# Tuning a minibinder against fructosamine kinase

The surface of fructosamine kinase that the binder covered ran from a glycine-rich loop and its neighbouring strands, across a central group of loops, to a patch of helices. It mixed aromatic side chains with polar and charged ones.

Target sequence: MSPELRASLQRRLGVEVRAAKRLGGGDINEAFEVSLEDGRDIFVKTHPSPPPNMFGAEARGLVWLDRAEAIRVPKVLAVSDEEPAYLALELLIAARRRPDFDEELGRSLAALHAFGAPTFGLDHDNYIGRLPQSNATAADWPSFYWQSRLEPQLRLACDRGLIDGSCRARFEALSSALAERAGPAEPPSRLHGDLWGGNLHVDELGRPCLIDPAVYGGHREVDLAMMRLFGGFGERVFAAYEEVSPLAPGADERVPLYQLYPLLVHVNLFGGSYVGAVERALAACV

Starting minibinder, 66 residues: MKKNKQYLQQEIYEAFHFEVSKLVEKLNASEEKKDELLKKMMKIKFKGDLKEMMKEFKKVAKKVLS

The two are predicted to dock like this:
Amino acid sequence: MSPELRASLQRRLGVEVRAAKRLGGGDINEAFEVSLEDGRDIFVKTHPSPPPNMFGAEARGLVWLDRAEAIRVPKVLAVSDEEPAYLALELLIAARRRPDFDEELGRSLAALHAFGAPTFGLDHDNYIGRLPQSNATAADWPSFYWQSRLEPQLRLACDRGLIDGSCRARFEALSSALAERAGPAEPPSRLHGDLWGGNLHVDELGRPCLIDPAVYGGHREVDLAMMRLFGGFGERVFAAYEEVSPLAPGADERVPLYQLYPLLVHVNLFGGSYVGAVERALAACV
Amino acid sequence: MKKNKQYLQQEIYEAFHFEVSKLVEKLNASEEKKDELLKKMMKIKFKGDLKEMMKEFKKVAKKVLS
């Protein structure tokens, strides 16, 4: 941990740093377990050259989710978007999962979504992974989903030569049908925004906790479709969710539509191996 | 270990994911098999070592493609 990071942490927390341990299996220096002189252990992530406002946006997202009082997220202890850039969070020590972990996750996620959001979008842009995520607001969900979710990722993939003109034309045809295919209108839900199994954590009481969000106000089926994309969530989660907040008719048929965004994100993060999955999901939307 | 690295693993995971995606893209296999491989990659236990995680993936891939 650099002397500058140590000094900034001590200043912002008002407590001396006793020790810092780099976390991970290699020479990666982006994360530390930090022991404070007041007896706390905390989690600190840093980046030598982060995108603009990356840690501030994540901090605001964690606070925004926490305000719903629905599901646990790590508390934000300090944040800096200036040099040194970092995010200091409470350290979560996983316990063994409670027997009802899946049901609690489903119910808590339903409560988070039902708490809602003021608009589709958010009052600031954020990131999904290292990719920019535009949160420009829109009056209805089909407009937001195209303008702020699908089209920006599609354009990036095309500009990189990962998606060809044939696939692009099929997306543009879909855009004309989104109002019809998006399902019944629902109020904006408070979304985690990056809800795959790696962002599900277990807290010290054996209860579900969410990390690394890419938050926005959106259609709740987006979080659910992402949870189904790569597995890692049992059917008891979805059953408990639906007991609390039943889905509109056709939700199962809309899963491919709402997987298009995370699949395009994967194309842009990881390359062309996901293009086949994008094309199959796109074909299933017709 | 009881102390879980909730965010530290992301950079190694992204590197693992990138390497697997490159291998799968080049495979002479059906799109269904490629999708299965990517889904099974997401289930590989994080080990903090890219080389170890690639070894585990290659064992899984051999089973899927056989």
């Amino acid at each position: 941990m650099s002397p500058e990071l140590r000094a900034s942490l001590q200043r912002r927390l008002g407590v001396e740093v006793r020790a810092a341990k780099r976390l991970g299996g290699g020479d990666i220096n982006e994360a530390f377990e930090v022991s404070l002189e007041d007896g706390r252990d905390i989690f600190v992530k840093t980046h030598p050259s982060p995108p603009p406002n990356m840690f501030g946006a994540e901090a605001r997202g964690l606070v925004w989710l926490d305000r719903a009082e629905a599901i646990r997220v790590p508390k934000v202890l300090a944040v800096s978007d200036e040099e040194p850039a970092y995010l200091a969070l409470e350290l979560l020590i996983a316990a063994r999962r409670r027997p009802d972990f899946d049901e609690e996750l489903g119910r808590s996620l339903a409560a988070l979504h039902a708490f809602g959001a003021p608009t589709f979008g958010l009052d600031h842009d954020n990131y999904i992974g290292r990719l920019p995520q535009s949160n420009a607001t829109a009056a209805d969900w089909p407009s937001f989903y195209w303008q702020s979710r699908l089209e920006p990722q599609l354009r990036l993939a095309c500009d990189r030569g990962l998606i060809d003109g044939s696939c692009r034309a099929r997306f543009e045809a879909l855009s004309s049908a989104l109002a019809e295919r998006a399902g019944p209108a629902e109020p904006p839900s408070r979304l985690h925004g990056d809800l795959w199994g790696g962002n599900l954590h277990v807290d010290e009481l054996g209860r579900p906790c969410l990390i690394d969000p890419a938050v926005y106000g959106g259609h709740r089926e987006v979080d659910l479709a992402m949870m189904r994309l790569f597995g890692g969530f049992g059917e008891r989660v979805f059953a408990a969710y639906e007991e609390v907040s039943p889905l509109a008719p056709g939700a199962d048929e809309r899963v491919p539509l709402y997987q298009l965004y995370p699949l395009l994100v994967h194309v842009n993060l990881f390359g062309g191996s996901y293009v086949g999955a994008v094309e199959r999901a796109l074909a299933a939307c017709v | 270990m009881k102390k879980n690295k909730q965010y530290l693993q992301q950079e190694i995971y992204e590197a693992f994911h990138f390497e697997v995606s490159k291998l799968v893209e080049k495979l002479n296999a059906s799109e269904e098999k490629k999708d299965e491989l990517l889904k099974k990659m997401m289930k590989i236990k994080f080990k903090g070592d890219l080389k170890e995680m690639m070894k585990e993936f290659k064992k899984v891939a051999k089973k899927v493609l056989s």

All structures and binding changes described here were computed, and none was measured. Each mutant was made from the best design so far, called the parent, and compared with it.

## 1. E31W

E31W was predicted to improve binding. The starting design could not be placed reliably on the target, whereas the mutant could, with Trp31 in the binder's second helix just grazing target Gly276. So light a contact did not explain the gain. The mutant became the parent.

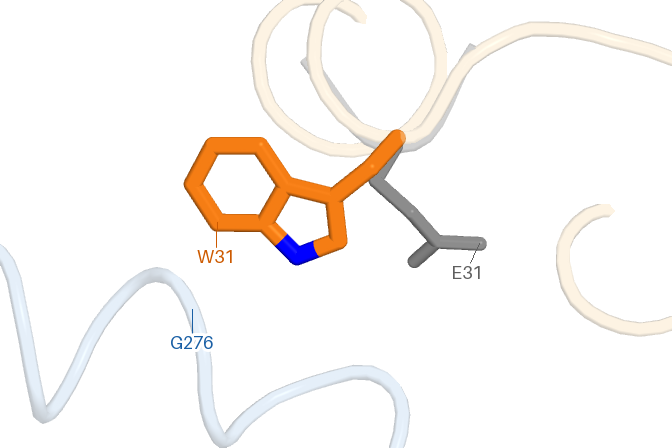
E31W near target Gly276, with the old binder laid onto the new pose; the old side chain is gray, the new one orange and target residues blue. Throughout, dashed lines are the polar contacts of just the one model drawn; only those that persist from model to model count as bonds in the text.

## 2. M41S

The computed effect of M41S, judged against the parent, was an improvement. Met41 in the second helix had rested against target Tyr274, which the small serine hardly reached. Elsewhere, binder Gln9 gained packing with target Trp196 and hydrogen bonds to Asn199 and Asp212, while binder His17 left Tyr274 and Lys43 lost its hydrogen bond to the target's Leu229 backbone. Removing bulk may have let the binder settle differently. Ser41 was kept.

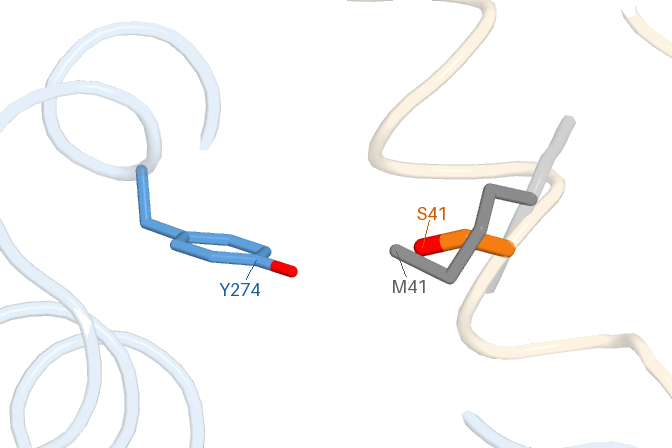
M41S beside target Tyr274.

## 3. Q6N

For Q6N, predicted binding held about level. Gln6 in the first helix had brushed several target residues, including Phe43, His201 and Ile211, and the shorter amide formed a hydrogen bond to the Leu200 backbone. Other new contacts, including a salt bridge from binder Lys3 to target Glu33, brought no clear net benefit. The parent stood.

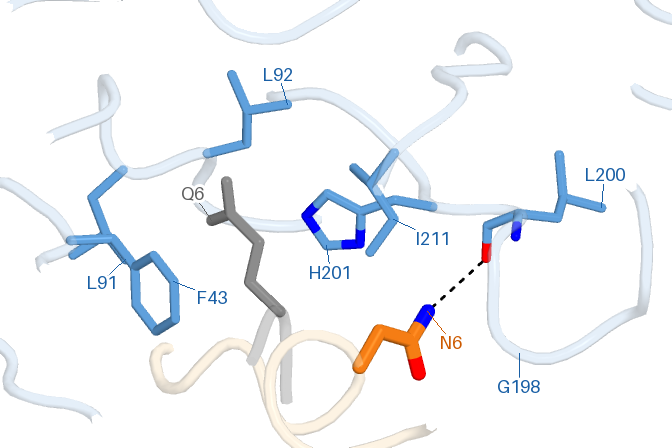
Q6N among target Phe43, Leu200, His201 and Ile211.

## 4. F46L

With the parent as the baseline, F46L lowered predicted affinity. Phe46, in a binder loop, had lain against target Trp196 and Gly198, but leucine reached only Trp196. The backbone hydrogen bond between binder Met42 and target Gly231 also disappeared, as did the packing of binder Lys43 against Leu229. A flat ring probably covered this patch better, and Phe46 stayed.

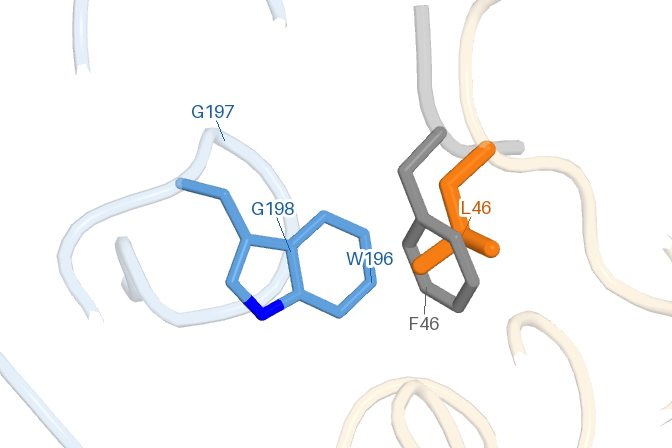
F46L beside target Trp196, Gly197 and Gly198.

## 5. Q9I

The Q9I mutant was set against the parent, and its modelled binding was inferior. Isoleucine at this first-helix position kept contact with target Trp196 and Gly198 and added Ile211, but could not reproduce glutamine's hydrogen bonds to Asn199 and Asp212. Extra hydrophobic contact apparently did not repay the loss of those polar partners. Gln9 was retained.

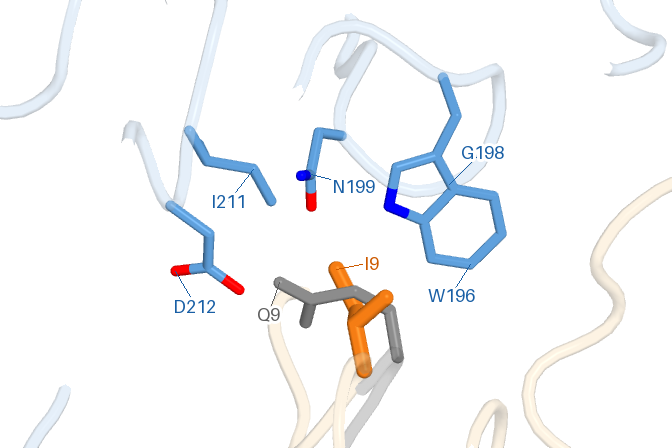
Q9I among target Trp196, Asn199, Ile211 and Asp212.

## 6. F46W

With F46W, the complex was expected to form about as readily as before. Tryptophan preserved the loop's contacts with target Trp196 and Gly198 and added Gly197, while binder His17 regained target Tyr274. The site seemed to accept a larger ring without rewarding it, so the parent was unchanged.

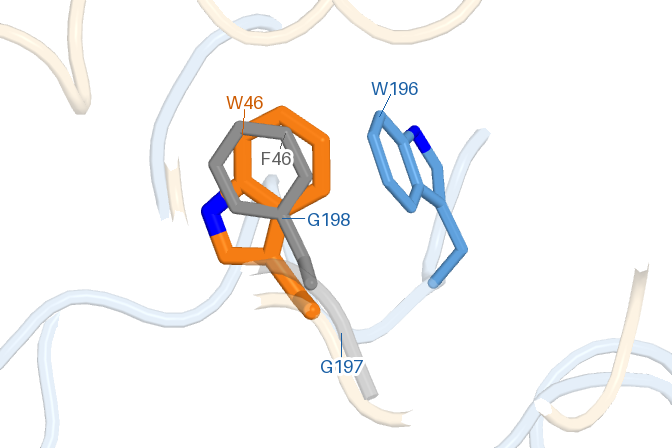
F46W beside target Trp196, Gly197 and Gly198.

## 7. L38I

L38I was predicted to strengthen binding. Both isomers sat against target Ser273 and Tyr274 from the second helix, but in the mutant binder His17 also met Tyr274. Isoleucine branches closer to the backbone, which may have adjusted the fit around that ring. The His17 contact alone was an incomplete explanation, since F46W had also produced it. Ile38 was carried forward.

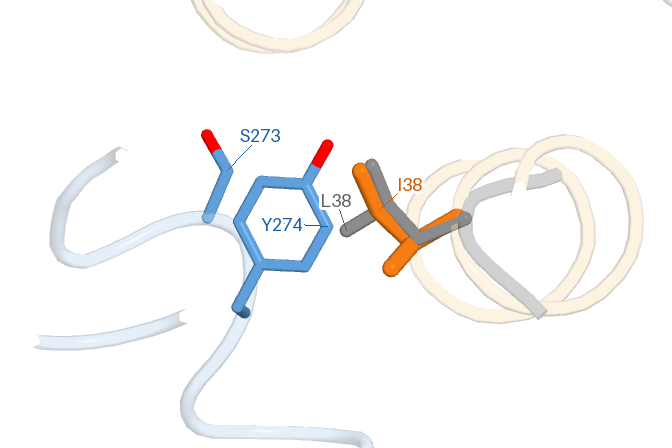
L38I against target Ser273 and Tyr274.

## 8. N4E

The modelled effect of N4E was roughly neutral. Asn4, in the binder's N-terminal loop, had made a hydrogen bond to target His201, whereas glutamate only skimmed Ala94 and His201. That bond appeared to contribute little by itself. The parent kept Asn4.

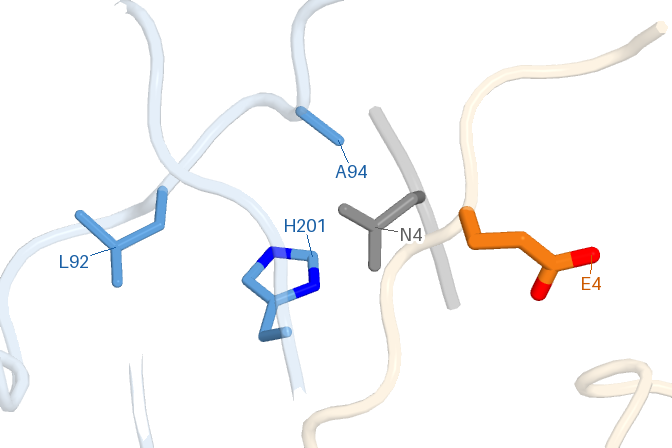
N4E near target Leu92, Ala94 and His201.

## 9. N4E, Q6N and I38L

When N4E, Q6N and I38L were combined, predicted binding worsened greatly. Glu4 lost the hydrogen bond to target His201 and found no stable partner. Asn6 only grazed His201 and Ile211, where Gln6 had leaned on His201, and Leu38 still met Ser273 and Tyr274. Loosening two neighbouring contacts while undoing an earlier gain may have compounded the cost, but no single replacement could be blamed. The mutant was discarded.

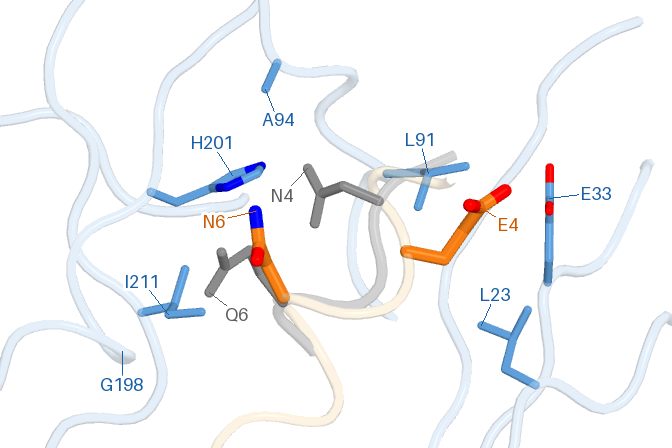
Q6N and N4E near target Ala94, His201 and Ile211.

## 10. Q9D

Relative to the parent, Q9D sharply lowered computed affinity. Aspartate retained contact with target Gly198 but lost Trp196 and the hydrogen bonds to Asn199 and Asp212. It was probably too short to span the site, and its negative charge may have been repelled by Asp212. Gln9 stayed.

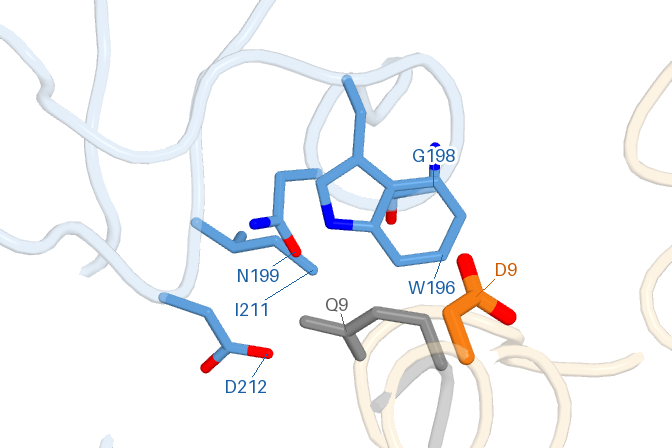
Q9D among target Trp196, Gly198, Asn199 and Asp212.

## 11. Q6N

Q6N was tried on the parent that now carried Ile38, and predicted binding was nearly indistinguishable. Either amide rested against target His201, and binder Leu8 picked up target Ala31. This suggested that Asn6 alone had not caused the triple mutant's decline. It was not adopted.

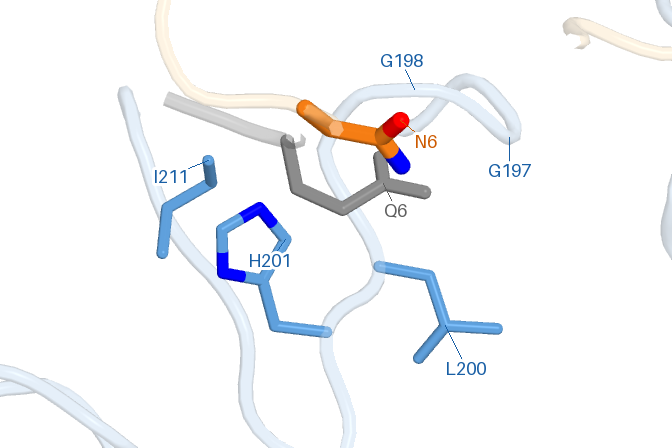
Q6N near target Leu200, His201 and Ile211.

## 12. F46Y

After F46Y, the complex was expected to form about as readily as the parent's. Tyrosine covered target Trp196 and Gly198 just as phenylalanine had. Three aromatic residues had now performed alike where leucine had fallen short, pointing to the ring as the useful feature. Phe46 remained.

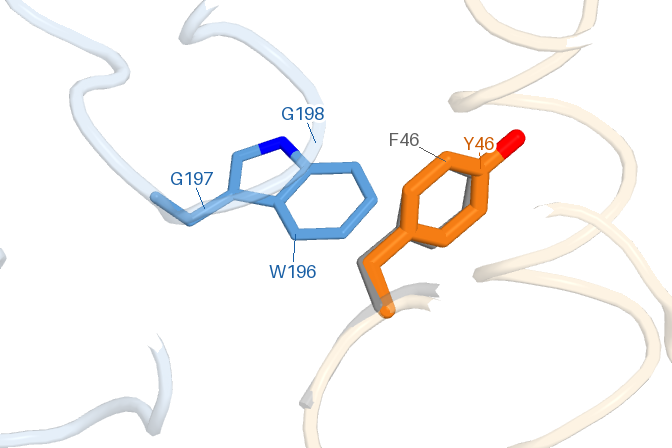
F46Y beside target Trp196, Gly197 and Gly198.

## 13. K2Q, L8A and D35V

Together, K2Q, L8A and D35V were predicted to improve binding. In the N-terminal loop, position 2 exchanged a glancing contact with target Ile93 for one with Ala94. In the first helix, Ala8 gave up leucine's packing against target Leu23 and Gly24, keeping only a faint touch on Gly24.

In the second helix, Asp35 had formed a salt bridge with target Arg280 and a hydrogen bond to the Ala277 backbone. Valine instead nestled against Gly276 and Arg280. Arginine's hydrocarbon stem can suit a nonpolar neighbour, although the gain could not be assigned to any one replacement. All three entered the parent.

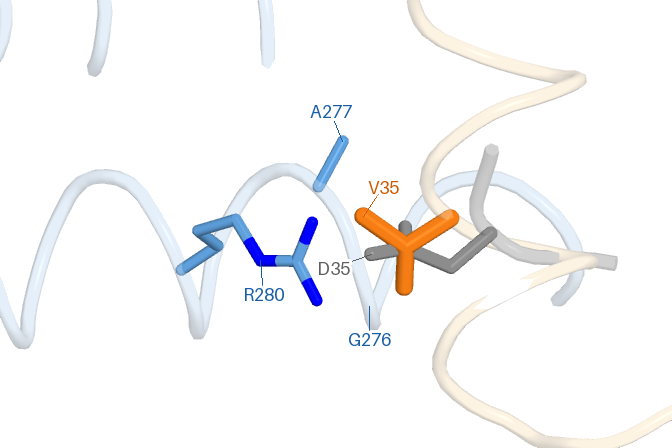
D35V beside target Gly276, Ala277 and Arg280.

## 14. E25M

The predicted effect of E25M was a large reduction in binding. Glu25 in the first helix had scarcely reached target Ser273, yet the mutant could no longer be positioned reliably. The contacts did not account for this, and Glu25 was kept.

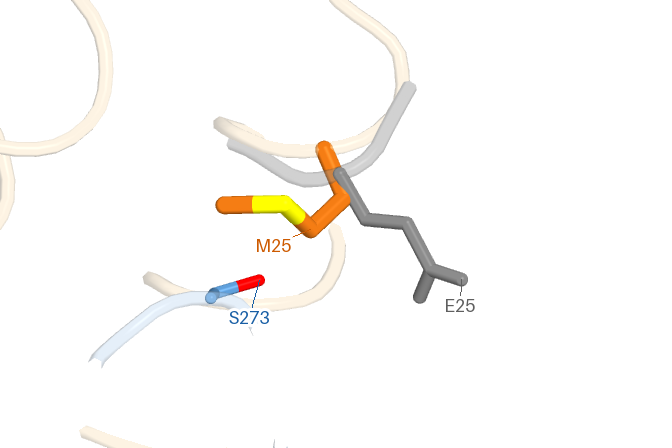
E25M near target Ser273, with the mutant laid onto the parent's pose.

## 15. Y13M

For Y13M, modelled binding worsened severely. From the first helix, Tyr13 had fitted among target Trp196, Phe230, His266 and Phe270 and made a hydrogen bond to His266. Methionine kept only Trp196, and the binder shifted. A flexible chain without ring or hydroxyl seemed unable to hold this aromatic cluster. The parent stood.

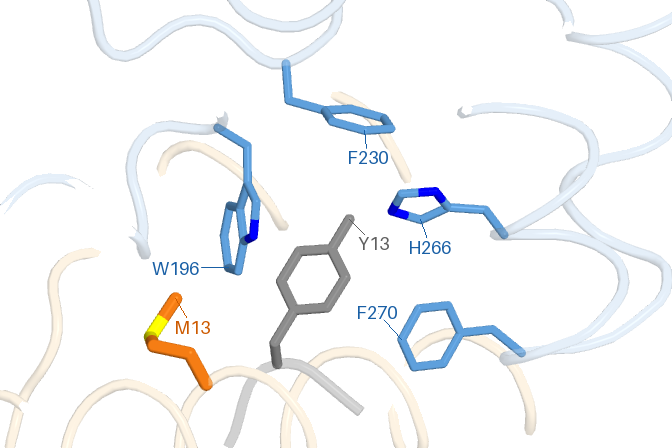
Y13M among target Trp196, Phe230, His266 and Phe270.

## 16. Y13F, E14L and E25D

Against the parent, Y13F, E14L and E25D together greatly lowered predicted affinity. No dependable bound arrangement emerged from these first-helix replacements. Phe13 lacked the hydroxyl that had bonded to target His266. Leu14 lacked the charge with which Glu14, lying against target Phe270, had paired with Arg130. Asp25 shortened a side chain near Ser273. Any of these could have mattered, and none was kept.

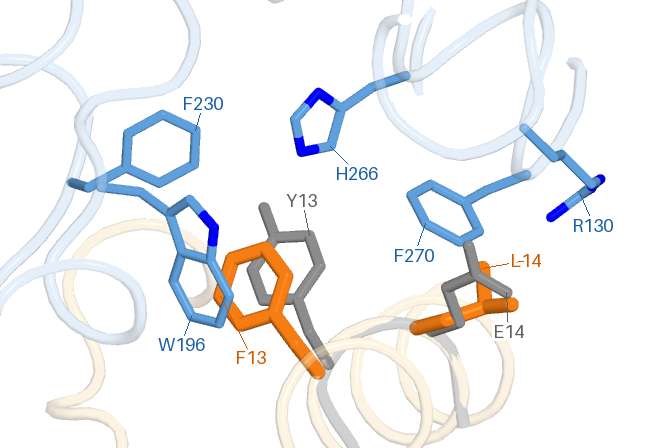
Y13F and E14L near target Arg130, Trp196, His266 and Phe270, with the mutant laid onto the parent's pose.

## 17. M42W

The M42W mutant's computed binding was far inferior to the parent's. Met42 in the second helix had contacted target Leu229, Phe230, Leu263, His266 and Tyr274, with a backbone hydrogen bond to Gly231. Tryptophan met only Trp196 and Phe230. Binder Gln9 and Tyr13 also lost packing, although Ser21 gained target Phe270. The rigid indole probably could not enter the space that methionine had filled. Met42 was retained.

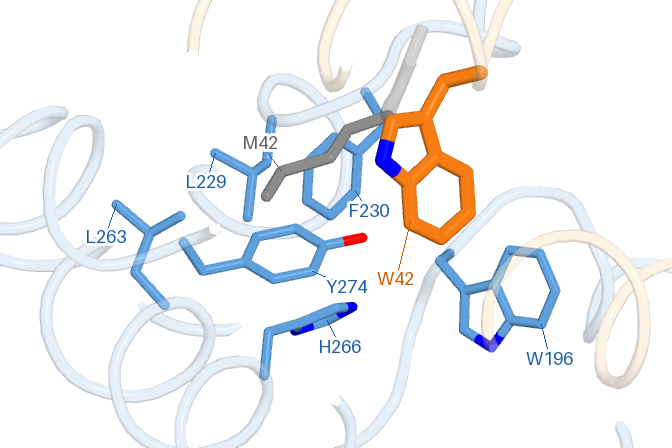
M42W among target Trp196, Leu229, Phe230, Leu263, His266 and Tyr274.

## The resulting design

The best design was mutant 13, which carried K2Q, L8A, E31W, D35V, L38I and M41S. Its interface was modelled with confidence, and its predicted binding was far better than that of the starting design.

Final sequence: MQKNKQYAQQEIYEAFHFEVSKLVEKLNASWEKKVELIKKSMKIKFKGDLKEMMKEFKKVAKKVLS

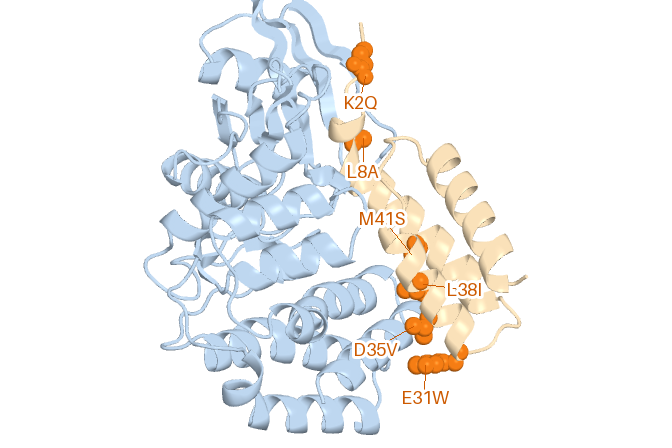
The whole final complex, with the target pale blue, the binder pale orange and side chains that differ from the start as orange spheres.

## What the target wanted

At the centre of the interface, the predictions favored keeping three binder residues. Gln9 supplied a long, neutral amide for target Asn199 and Asp212. Tyr13 brought a ring and a hydroxyl to the aromatic cluster around His266, and flexible Met42 fitted among Leu229, Phe230 and Leu263. Beside them, binder position 46 did best with an aromatic ring over target Trp196 and Gly198.

Along the second helix, the predictions favored Trp31 near target Gly276 and Arg280, and Ile38 and a small Ser41 near Tyr274. Val35 was supported only together with Gln2 and Ala8. Binder positions 4 and 6 tolerated the polar replacements tried singly.

The changes predicted to be worth avoiding were isoleucine or aspartate at position 9, methionine at 13 or 25, tryptophan at 42 and leucine at 46, along with the combinations N4E/Q6N/I38L and Y13F/E14L/E25D.